AlmF, a glycine carrier protein of a lipid A modification system in Gammaproteobacteria, poses a mixed chemical problem. At the site considered here, greasy phenylalanine, isoleucine and methionine side chains lie beside acidic ones, so an antibody must cover a hydrophobic surface while accommodating charges that prefer water.

Target sequence: MKQAIENILIERLQTSIEGISSILTNKFFDEFDSFSFIDIVAKVESQFSAQINLFDMPLTMESSVNEVIDWLVSEVGE

Starting antibody Fv: VH: QVQLQESGPGLVKPSETLSLTCTVSGYSITSSYEWNWIRQPFGKGLEWMGYITGKGRTKFNPSLKNRVTISRDTSKNQFSLKLSSVTAADTAVYYCARFGPLPGLAYWGQGTTVTVSS VL: DIQMTQSPSSLSASVGDRVTITCRASQDISKYLNWYQQKPGKAPKLLIYYASSLESGVPSRFSGSGSGTDYTFTISSLQPEDIATYFCQQYFSIPVTFGGGTKLEIK

Backbone model:
């Protein structure tokens, strides 16, 4: 589940698993703009048949890439 | 209190470049938000022109892509619009706006009118 | 590009009336839709985000609903200060696009 979400980010950035690992502690919104975030959420919803209200998220503009991934994992059930 | 203020010439001659600046106070433009330019011809709808991110990445409306440049001066906390080769069709009120907090355009400048006339 | 078709283009109603405005998106926008109020000579003011969430400080007589391609904005009891033009706006994908607007007048 976490790997599947990481794969969505890898494709979005056109990078590798090592590339994602290198940015896990970076601010998510420094790496992805708001429209990228919405697209990522939509892809996660589609792949896992989930509904995610990003306005209920416990995240801020300071949240790391890893914190966003962990939140998405929690939203899809694992 | 985030505040945005547009500035620039109100009159631009056809074929020239329209140049506007947005001065931002109360928040740094290097933050992770999107800093937008939006225009509205009189009595007509709004048209999104593009944005620059806190990291300096840009996105533009495809309908305008070869004419629009958005840049920033982080030392002055300003971002700017250039629209080349203007015609009378570019006469509008121009707004700068911050996208956010996610998800909305909640912070707008007052707008500045630009007239394209010979 | 996602086109936003807003109707009606103008509307006249009395104080106290329920007012309904609709927007249809050319594709599913997953509730990434905002509603704005614009008074003459002023910038748009955000009223509703994510189709149905009320922006801070906005009176509860304003509401939004919808999903997929069809979205509705409602004023439950029209007030004199609600004279304005109202716009929907999708932010599901770039380019960001707006509805054509609804000019609301009071009889």
């Amino acid at each position: 589940m976490k790997q599947a979400i990481e794969n969505i980010l890898i494709e979005r950035l056109q990078t590798s698993i090592e590339g994602i690992s290198s940015i896990l502690t970076n601010k998510f919104f420094d790496e992805f703009d708001s429209f990228s975030f919405i697209d990522i959420v939509a892809k996660v919803e589609s792949q896992f048949s989930a509904q995610i209200n990003l306005f209920d998220m416990p995240l801020t503009m300071e949240s790391s890439v890893n914190e966003v991934i962990d939140w998405l994992v929690s939203e899809v059930g694992e | 209190q985030v505040q945005l203020q547009e500035s620039g010439p109100g009159l631009v001659k056809p074929s020239e470049t329209l140049s506007l600046t947005c001065t931002v106070s109360g928040y740094s433009i290097t933050s992770s938000y999107e800093w937008n330019w939006i225009r509205q011809p009189f009595g007509k709808g709004l048209e999104w022109m593009g944005y620059i991110t806190g990291k300096g990445r840009t996105k533009f409306n495809p309908s305008l892509k070869n004419r629009v440049t958005i840049s920033r001066d982080t030392s002055k906390n300003q971002f700017s619009l250039k629209l080349s080769s203007v015609t009378a069709a570019d006469t509008a009120v121009y707004y700068c706006a911050r996208f956010g907090p996610l998800p909305g355009l909640a912070y707008w400048g007052q707008g500045t009118t630009v007239t394209v006339s010979s | 590009d996602i086109q936003m078709t807003q109707s009606p283009s103008s509307l006249s109603a009395s104080v106290g009336d329920r007012v309904t405005i609709t927007c249809r998106a050319s594709q599913d926008i997953s509730k990434y839709l905002n509603w704005y109020q614009q008074k003459p000579g002023k910038a748009p003011k955000l009223l509703i985000y994510y189709a149905s969430s009320l922006e801070s400080g906005v009176p509860s007589r304003f509401s939004g609903s919808g999903s997929g391609t069809d979205y509705t904005f409602t004023i439950s009891s029209l007030q004199p200060e609600d004279i304005a033009t109202y716009f929907c706006q999708q932010y599901f994908s770039i380019p960001v696009t707006f509805g054509g607007g609804t000019k609301l007048e009071i009889k």

Every structure and outcome here is computed rather than measured. Residues are numbered sequentially along each chain, and each variant builds on the running best, which changes only when it is beaten.

## Heavy L102M

Is heavy L102M a favourable change?

Result: No, it is predicted to be unfavourable. In CDR-H3, Leu102 only grazes target Phe55 and Met57, whereas methionine lies against Phe29, Met57, Leu59 and Thr60. However, heavy Phe99 loses target Ser34 and light Tyr50 loses target Phe55, which may outweigh the gain.

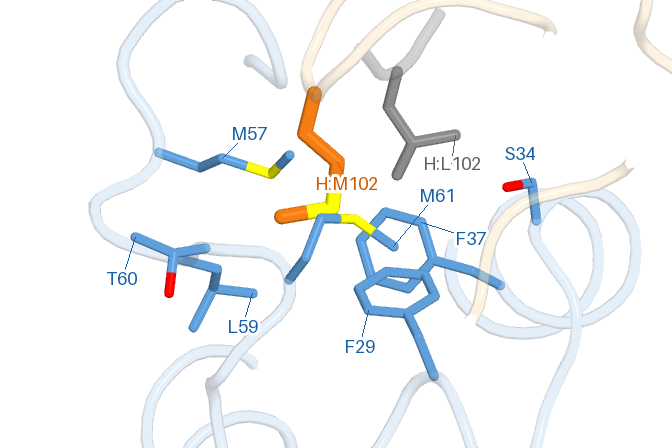
Heavy L102M, with the old side chain gray, the new one orange, and target residues including Phe29 and Met57 blue. In every panel, a dashed line is a polar contact in that particular model; a bond that most other predictions lack is treated as absent in the text.

## Light Y49K

Would light Y49K beat the running best?

Result: Probably not; it is predicted to fall short. This framework tyrosine rests on target Phe55, while lysine finds no stable partner. Light Ser53 picks up that phenylalanine, but heavy Phe99 loses target Ser34 and Phe35. A flexible, charged side chain seems a poor substitute for the ring.

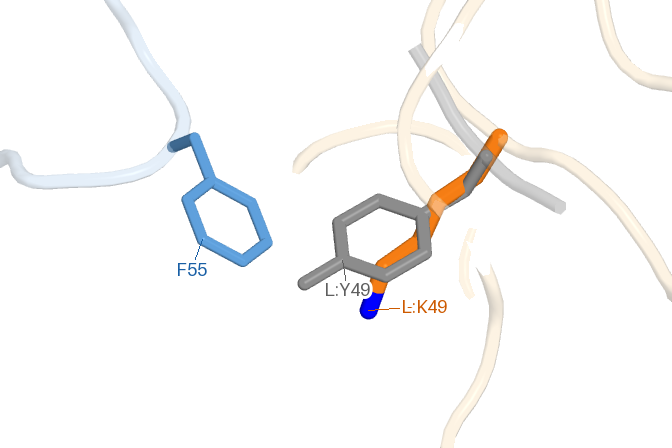
Light Y49K beside target Phe55.

## Heavy E34Q

Does heavy E34Q improve recognition?

Result: No, predicted recognition worsens sharply. Glu34 in CDR-H1 hydrogen-bonds to the side chain and backbone of target Ser34, despite sitting near negatively charged Asp33. Glutamine removes that like-charge pairing, yet the complex can no longer be modelled reliably. The carboxylate may be worth more as a hydrogen-bond acceptor than it costs in repulsion.

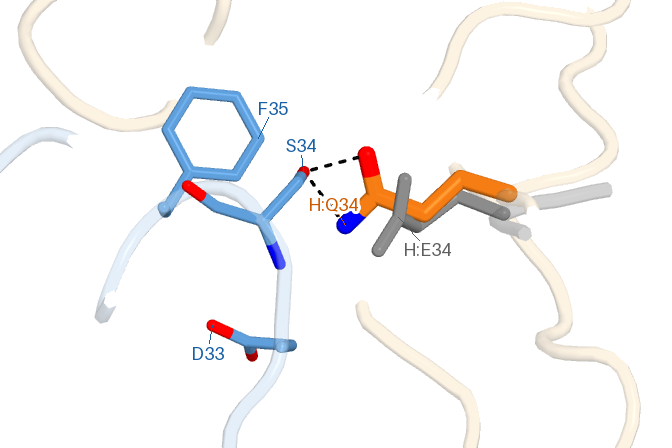
Heavy E34Q with target Asp33, Ser34 and Phe35.

## Heavy E34S and light Y50N/F92Y

Is heavy E34S with light Y50N/F92Y likely to hurt the interaction?

Result: Yes, it is expected to hurt badly, and no dependable binding geometry emerges. The substitutions alter the partners of target Ser34, Asn53, Phe55 and Ala42 together. Losing heavy Glu34 is a plausible cause, though this variant cannot isolate it.

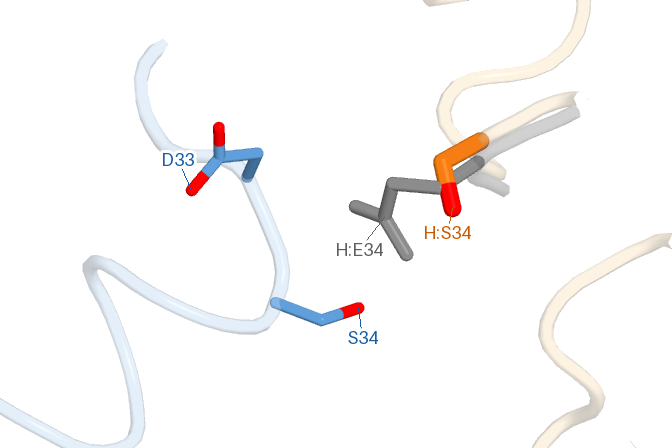
Heavy E34S, laid onto the earlier design's pose, with target Asp33 and Ser34.

## Heavy Y33R

Does the antibody attach better after heavy Y33R?

Result: No, it is predicted to attach less well. Both CDR-H1 side chains touch target Met61, so the contacts do not explain the drop. An aromatic face may simply suit methionine better.

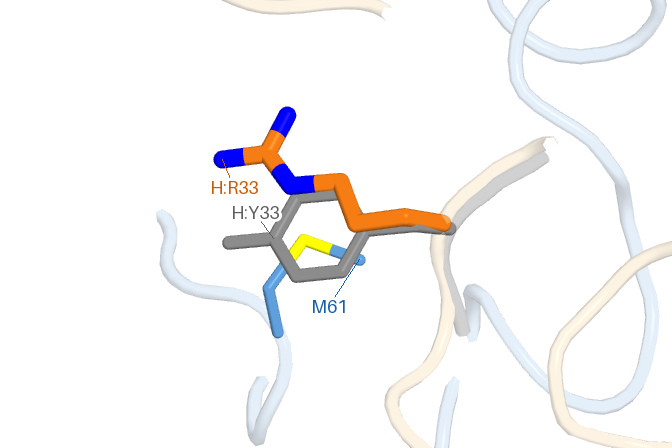
Heavy Y33R beside target Met61.

## Light Y50H

Is light Y50H favourable or unfavourable for binding?

Result: Unfavourable, by prediction. Tyr50 in CDR-L2 covers target Asn53 and Phe55, while histidine merely brushes Ile52. The smaller, more polar ring apparently cannot fill the same space.

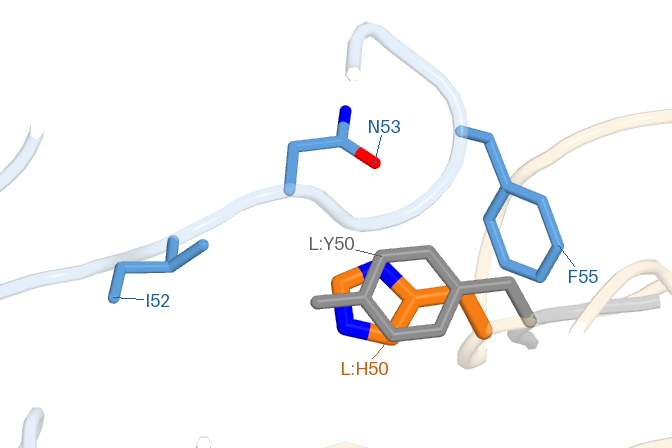
Light Y50H with target Ile52, Asn53 and Phe55.

## Light F92M

Is light F92M a change for the better?

Result: No, modelled binding is worse. Phe92 in CDR-L3 sits against target Ala42, whereas methionine only skims Phe35 and Ile38. Heavy Pro101 gains target Phe37, which seemingly fails to make up for the ring's lost packing.

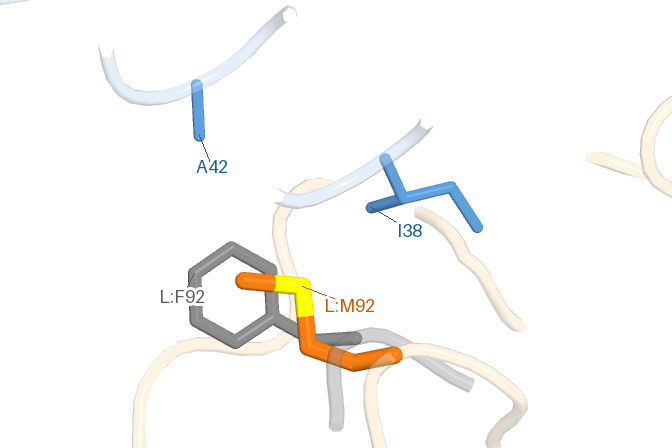
Light F92M with target Ile38 and Ala42.

## Heavy S32D/Y51L and light Y49S

If built, would heavy S32D/Y51L with light Y49S outperform the running best?

Result: Probably not; it is predicted to fall far short, with no convincing placement on the target. Originally, heavy Ser32 and Tyr51 hydrogen-bond to target Asp30 and Asp33 respectively, and light Tyr49 meets target Phe55. All three change together, so blame cannot be apportioned.

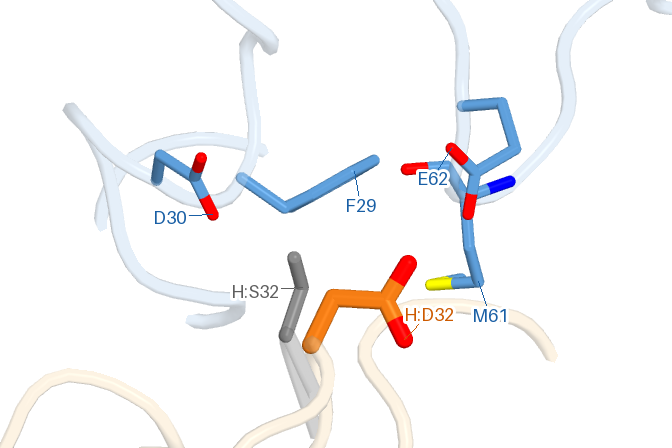
Heavy S32D with target Phe29, Asp30, Met61 and Glu62.

## Heavy Y51R

Does heavy Y51R confer better recognition?

Result: No, computed recognition is far worse. Tyr51 in CDR-H2 hydrogen-bonds to target Asp33 and leans on Phe35. Arginine could in principle pair with the aspartate, but yields no trustworthy complex. The position probably needs both ring and hydroxyl.

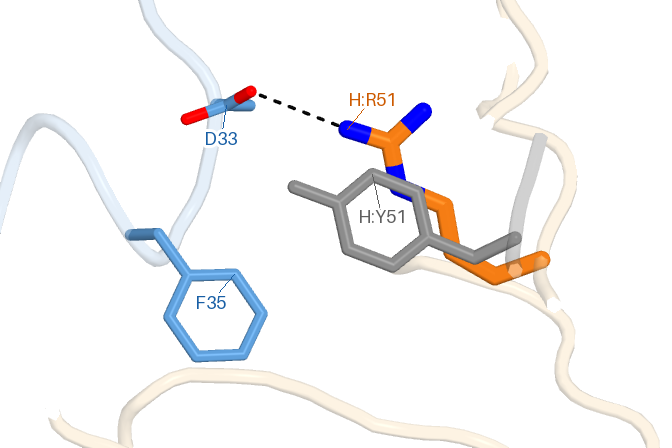
Heavy Y51R with target Asp33 and Phe35.

## Heavy S32D

Is heavy S32D alone likely to harm binding?

Result: Yes, harm is predicted. This CDR-H1 position keeps touching target Phe29 and adds Met61, but trades its hydrogen bond to Asp30 for a negative charge near Asp30 and Glu62. Repulsion is a likely cost.

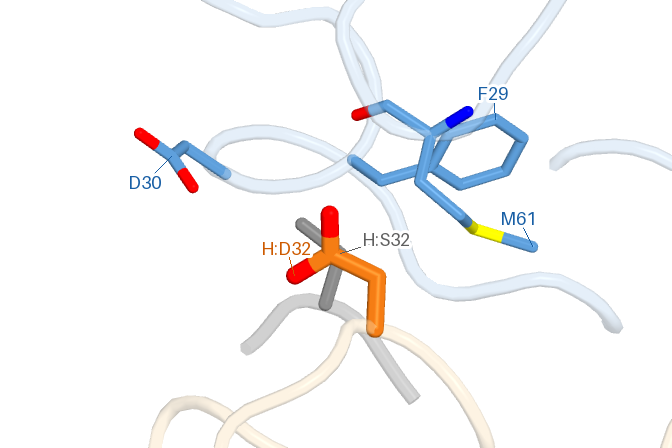
Heavy S32D with target Phe29, Asp30 and Met61.

## Heavy S32Y and light Y91F/I94V

After heavy S32Y with light Y91F/I94V, does the antibody hold on better?

Result: No, its predicted hold is much weaker and its placement uncertain. The substitutions add bulk beside target Asp30, remove a hydroxyl from the ring against target Ile38 and Phe55, and shorten a partner of target Phe35. Any of these could contribute.

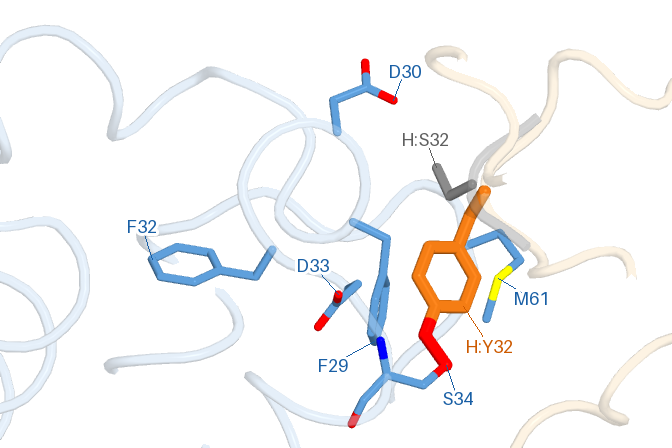
Heavy S32Y with target residues including Phe29, Asp30 and Asp33.

## Heavy G54S

Does heavy G54S count as favourable or unfavourable?

Result: Favourable in the prediction, and it joins the running best. Gly54 in CDR-H2 has no lasting contact, while serine lightly touches target Phe29 and Asp30. Heavy Ser31 gains a backbone hydrogen bond to target Lys27, and heavy Ser32 and Pro101 gain target Met61 and Phe37 respectively, although light Tyr50 loses target Phe55. The benefit may come from neighbouring loops settling differently.

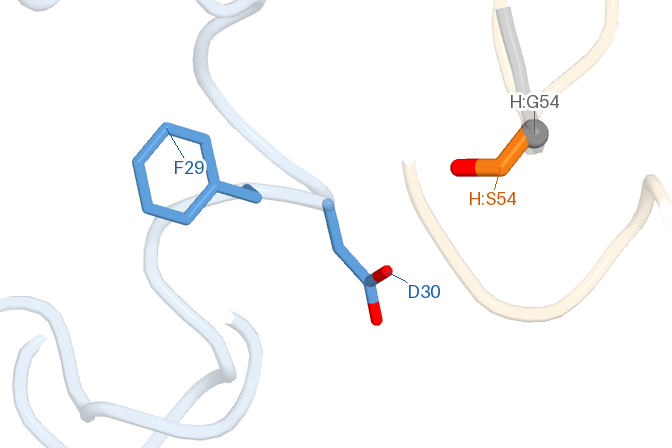
Heavy G54S with target Phe29 and Asp30.

## Heavy P101T/L102K and light Y91E

Is heavy P101T/L102K with light Y91E a favourable combination?

Result: No, it is predicted to be strongly unfavourable, leaving no credible bound arrangement. In the running best, heavy Pro101 nestles among target Phe29, Ser34, Phe37 and Met61, heavy Leu102 meets target Leu54, and light Tyr91 meets target Ile38. Polar and charged replacements probably suit this largely oily surface poorly.

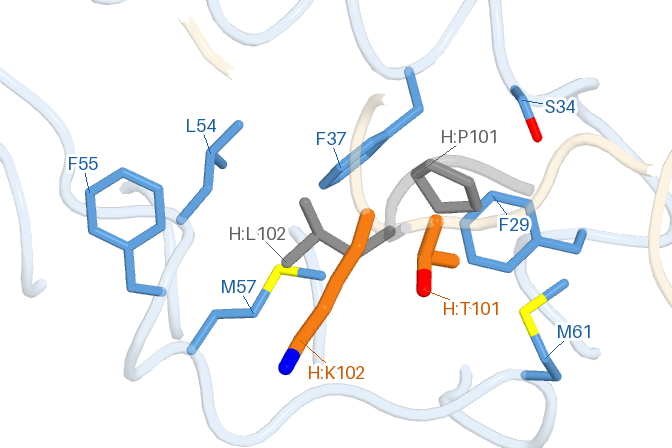
Heavy P101T/L102K with target residues including Phe29, Phe37 and Leu54.

## Heavy T53V and light Y49F/Y91L

Would heavy T53V with light Y49F/Y91L overtake the running best?

Result: Probably not; computed binding is weaker. Heavy Val53 grazes target Asp33 as threonine does, and light Phe49 keeps target Phe55, but light Leu91 has only a glancing hold on target Ile38. New hydrogen bonds to target Asp30 come with the loss of a salt bridge to it and the bond to target Lys27. No single cause is isolated.

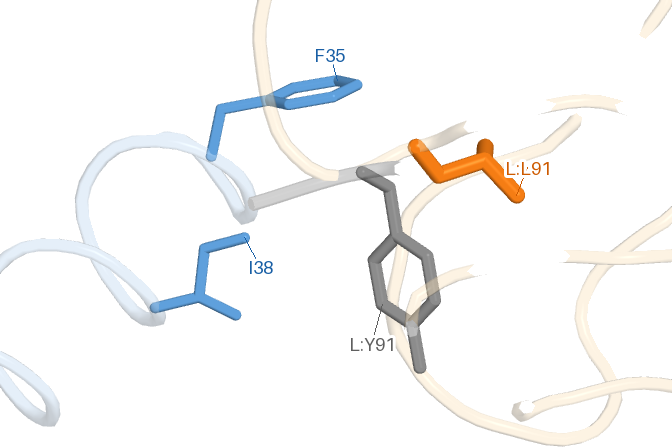
Light Y91L with target Phe35 and Ile38.

## Light S53G

Does light S53G improve recognition of the target?

Result: Yes, predicted recognition improves, and the substitution is kept. Ser53 in CDR-L2 presses on target Phe55, which glycine hardly reaches. Meanwhile, light Tyr50 regains target Phe55 and gives up Asn53. Removing a side chain may let the two rings meet.

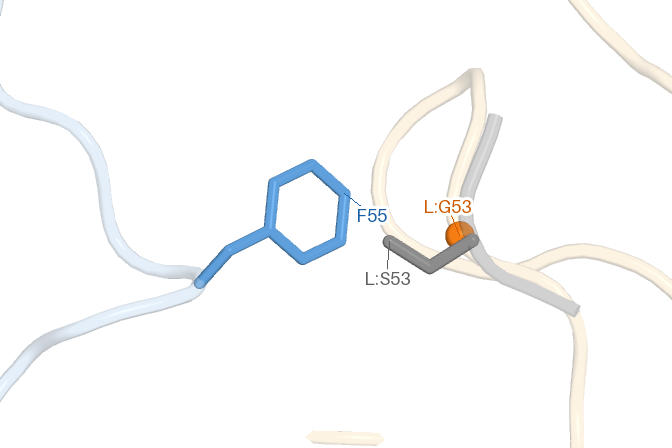
Light S53G beside target Phe55.

## Light Y91M

Is light Y91M likely to hurt the interaction?

Result: Yes, the predicted damage is large. This CDR-L3 position switches from target Ile38 to Phe35, while heavy Phe99 loses target Ser34 and Phe35, and heavy Leu102 loses target Leu54. Tyrosine may therefore also brace CDR-H3.

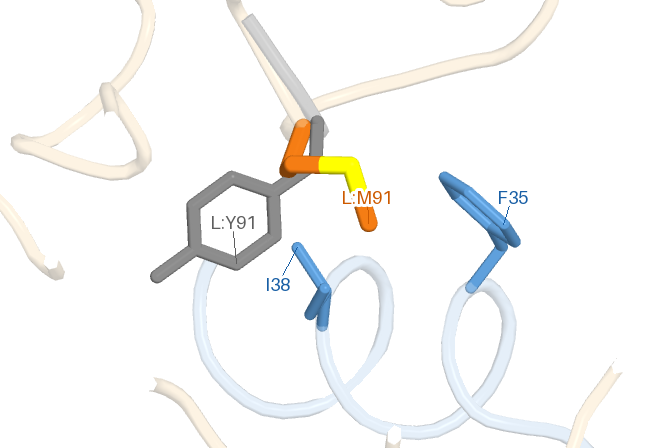
Light Y91M with target Phe35 and Ile38.

## Heavy K59Y/P103E and light L33F

Does the antibody attach better with heavy K59Y/P103E and light L33F?

Result: Yes, modelled attachment is better, and all three carry forward. Heavy position 59 in CDR-H2 only brushes target Asp33 before and after, and the other two make no persistent contact. Heavy Phe99 gains target Ile38, but heavy Arg57 loses a hydrogen bond to the target Asp30 backbone, and heavy Leu102 loses target Met57. These contacts do not clearly explain the gain.

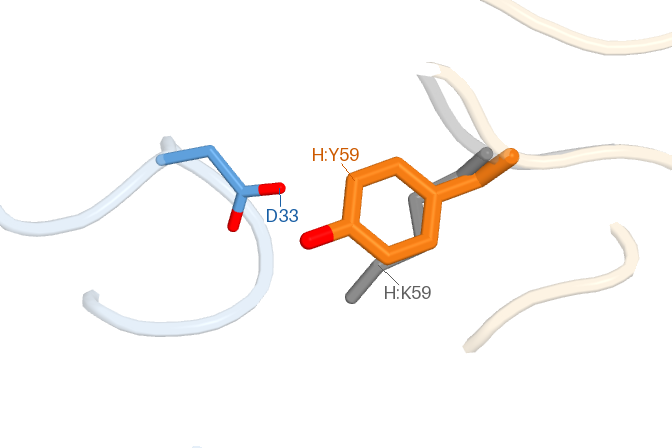
Heavy K59Y beside target Asp33.

## Light I94P

Is light I94P favourable or unfavourable?

Result: Neither; it is predicted to be neutral, so isoleucine stays. Both residues rest on target Phe35 from CDR-L3, suggesting that either nonpolar shape serves.

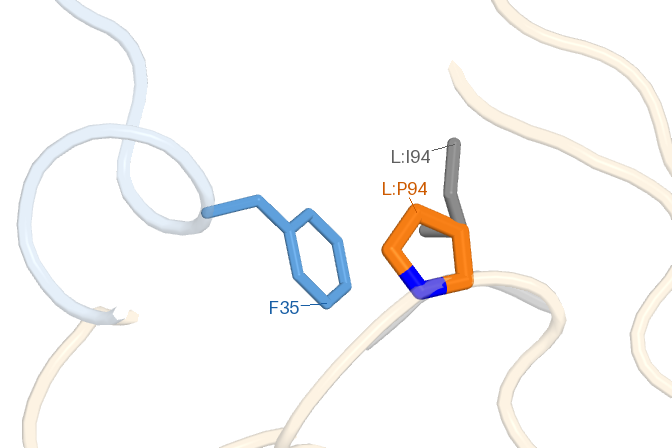
Light I94P beside target Phe35.

## The final design

The overall best carries heavy G54S/K59Y/P103E and light L33F/S53G. It is predicted to bind far better than the starting antibody, with a confidently modelled interface.

Final sequence: VH: QVQLQESGPGLVKPSETLSLTCTVSGYSITSSYEWNWIRQPFGKGLEWMGYITSKGRTYFNPSLKNRVTISRDTSKNQFSLKLSSVTAADTAVYYCARFGPLEGLAYWGQGTTVTVSS VL: DIQMTQSPSSLSASVGDRVTITCRASQDISKYFNWYQQKPGKAPKLLIYYASGLESGVPSRFSGSGSGTDYTFTISSLQPEDIATYFCQQYFSIPVTFGGGTKLEIK

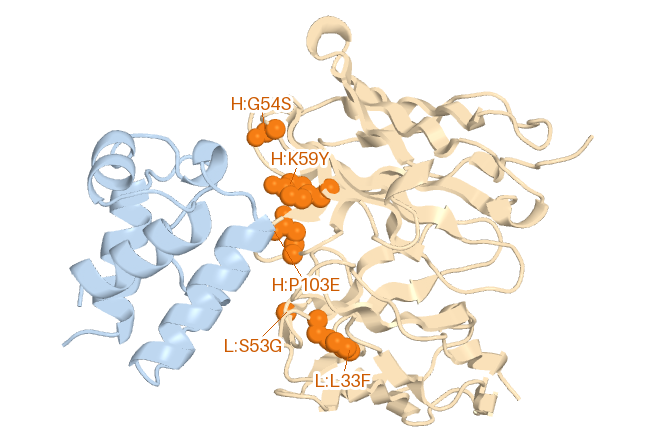
The final complex, with the target pale blue, the antibody pale orange, and side chains that differ from the start as orange spheres.

## What AlmF wants from a binder

At the acidic patch, the predictions favour specific hydrogen bonds: heavy Glu34 to target Ser34, and heavy Tyr51 to target Asp33. Over the hydrophobic surface they favour rings, with light Tyr49 and Tyr50 on target Phe55, light Tyr91 on target Ile38, light Phe92 on target Ala42, and heavy Tyr33 on target Met61. Heavy Phe99, Pro101 and Leu102 add nonpolar packing, and light position 94 accepts isoleucine or proline. At the margins, the preferred residues are small: serine at heavy 54 and glycine at light 53.

The predictions argue against exchanging those contact rings for flexible chains, placing an acid at heavy 32, or replacing heavy Glu34 or Tyr51 on charge reasoning alone.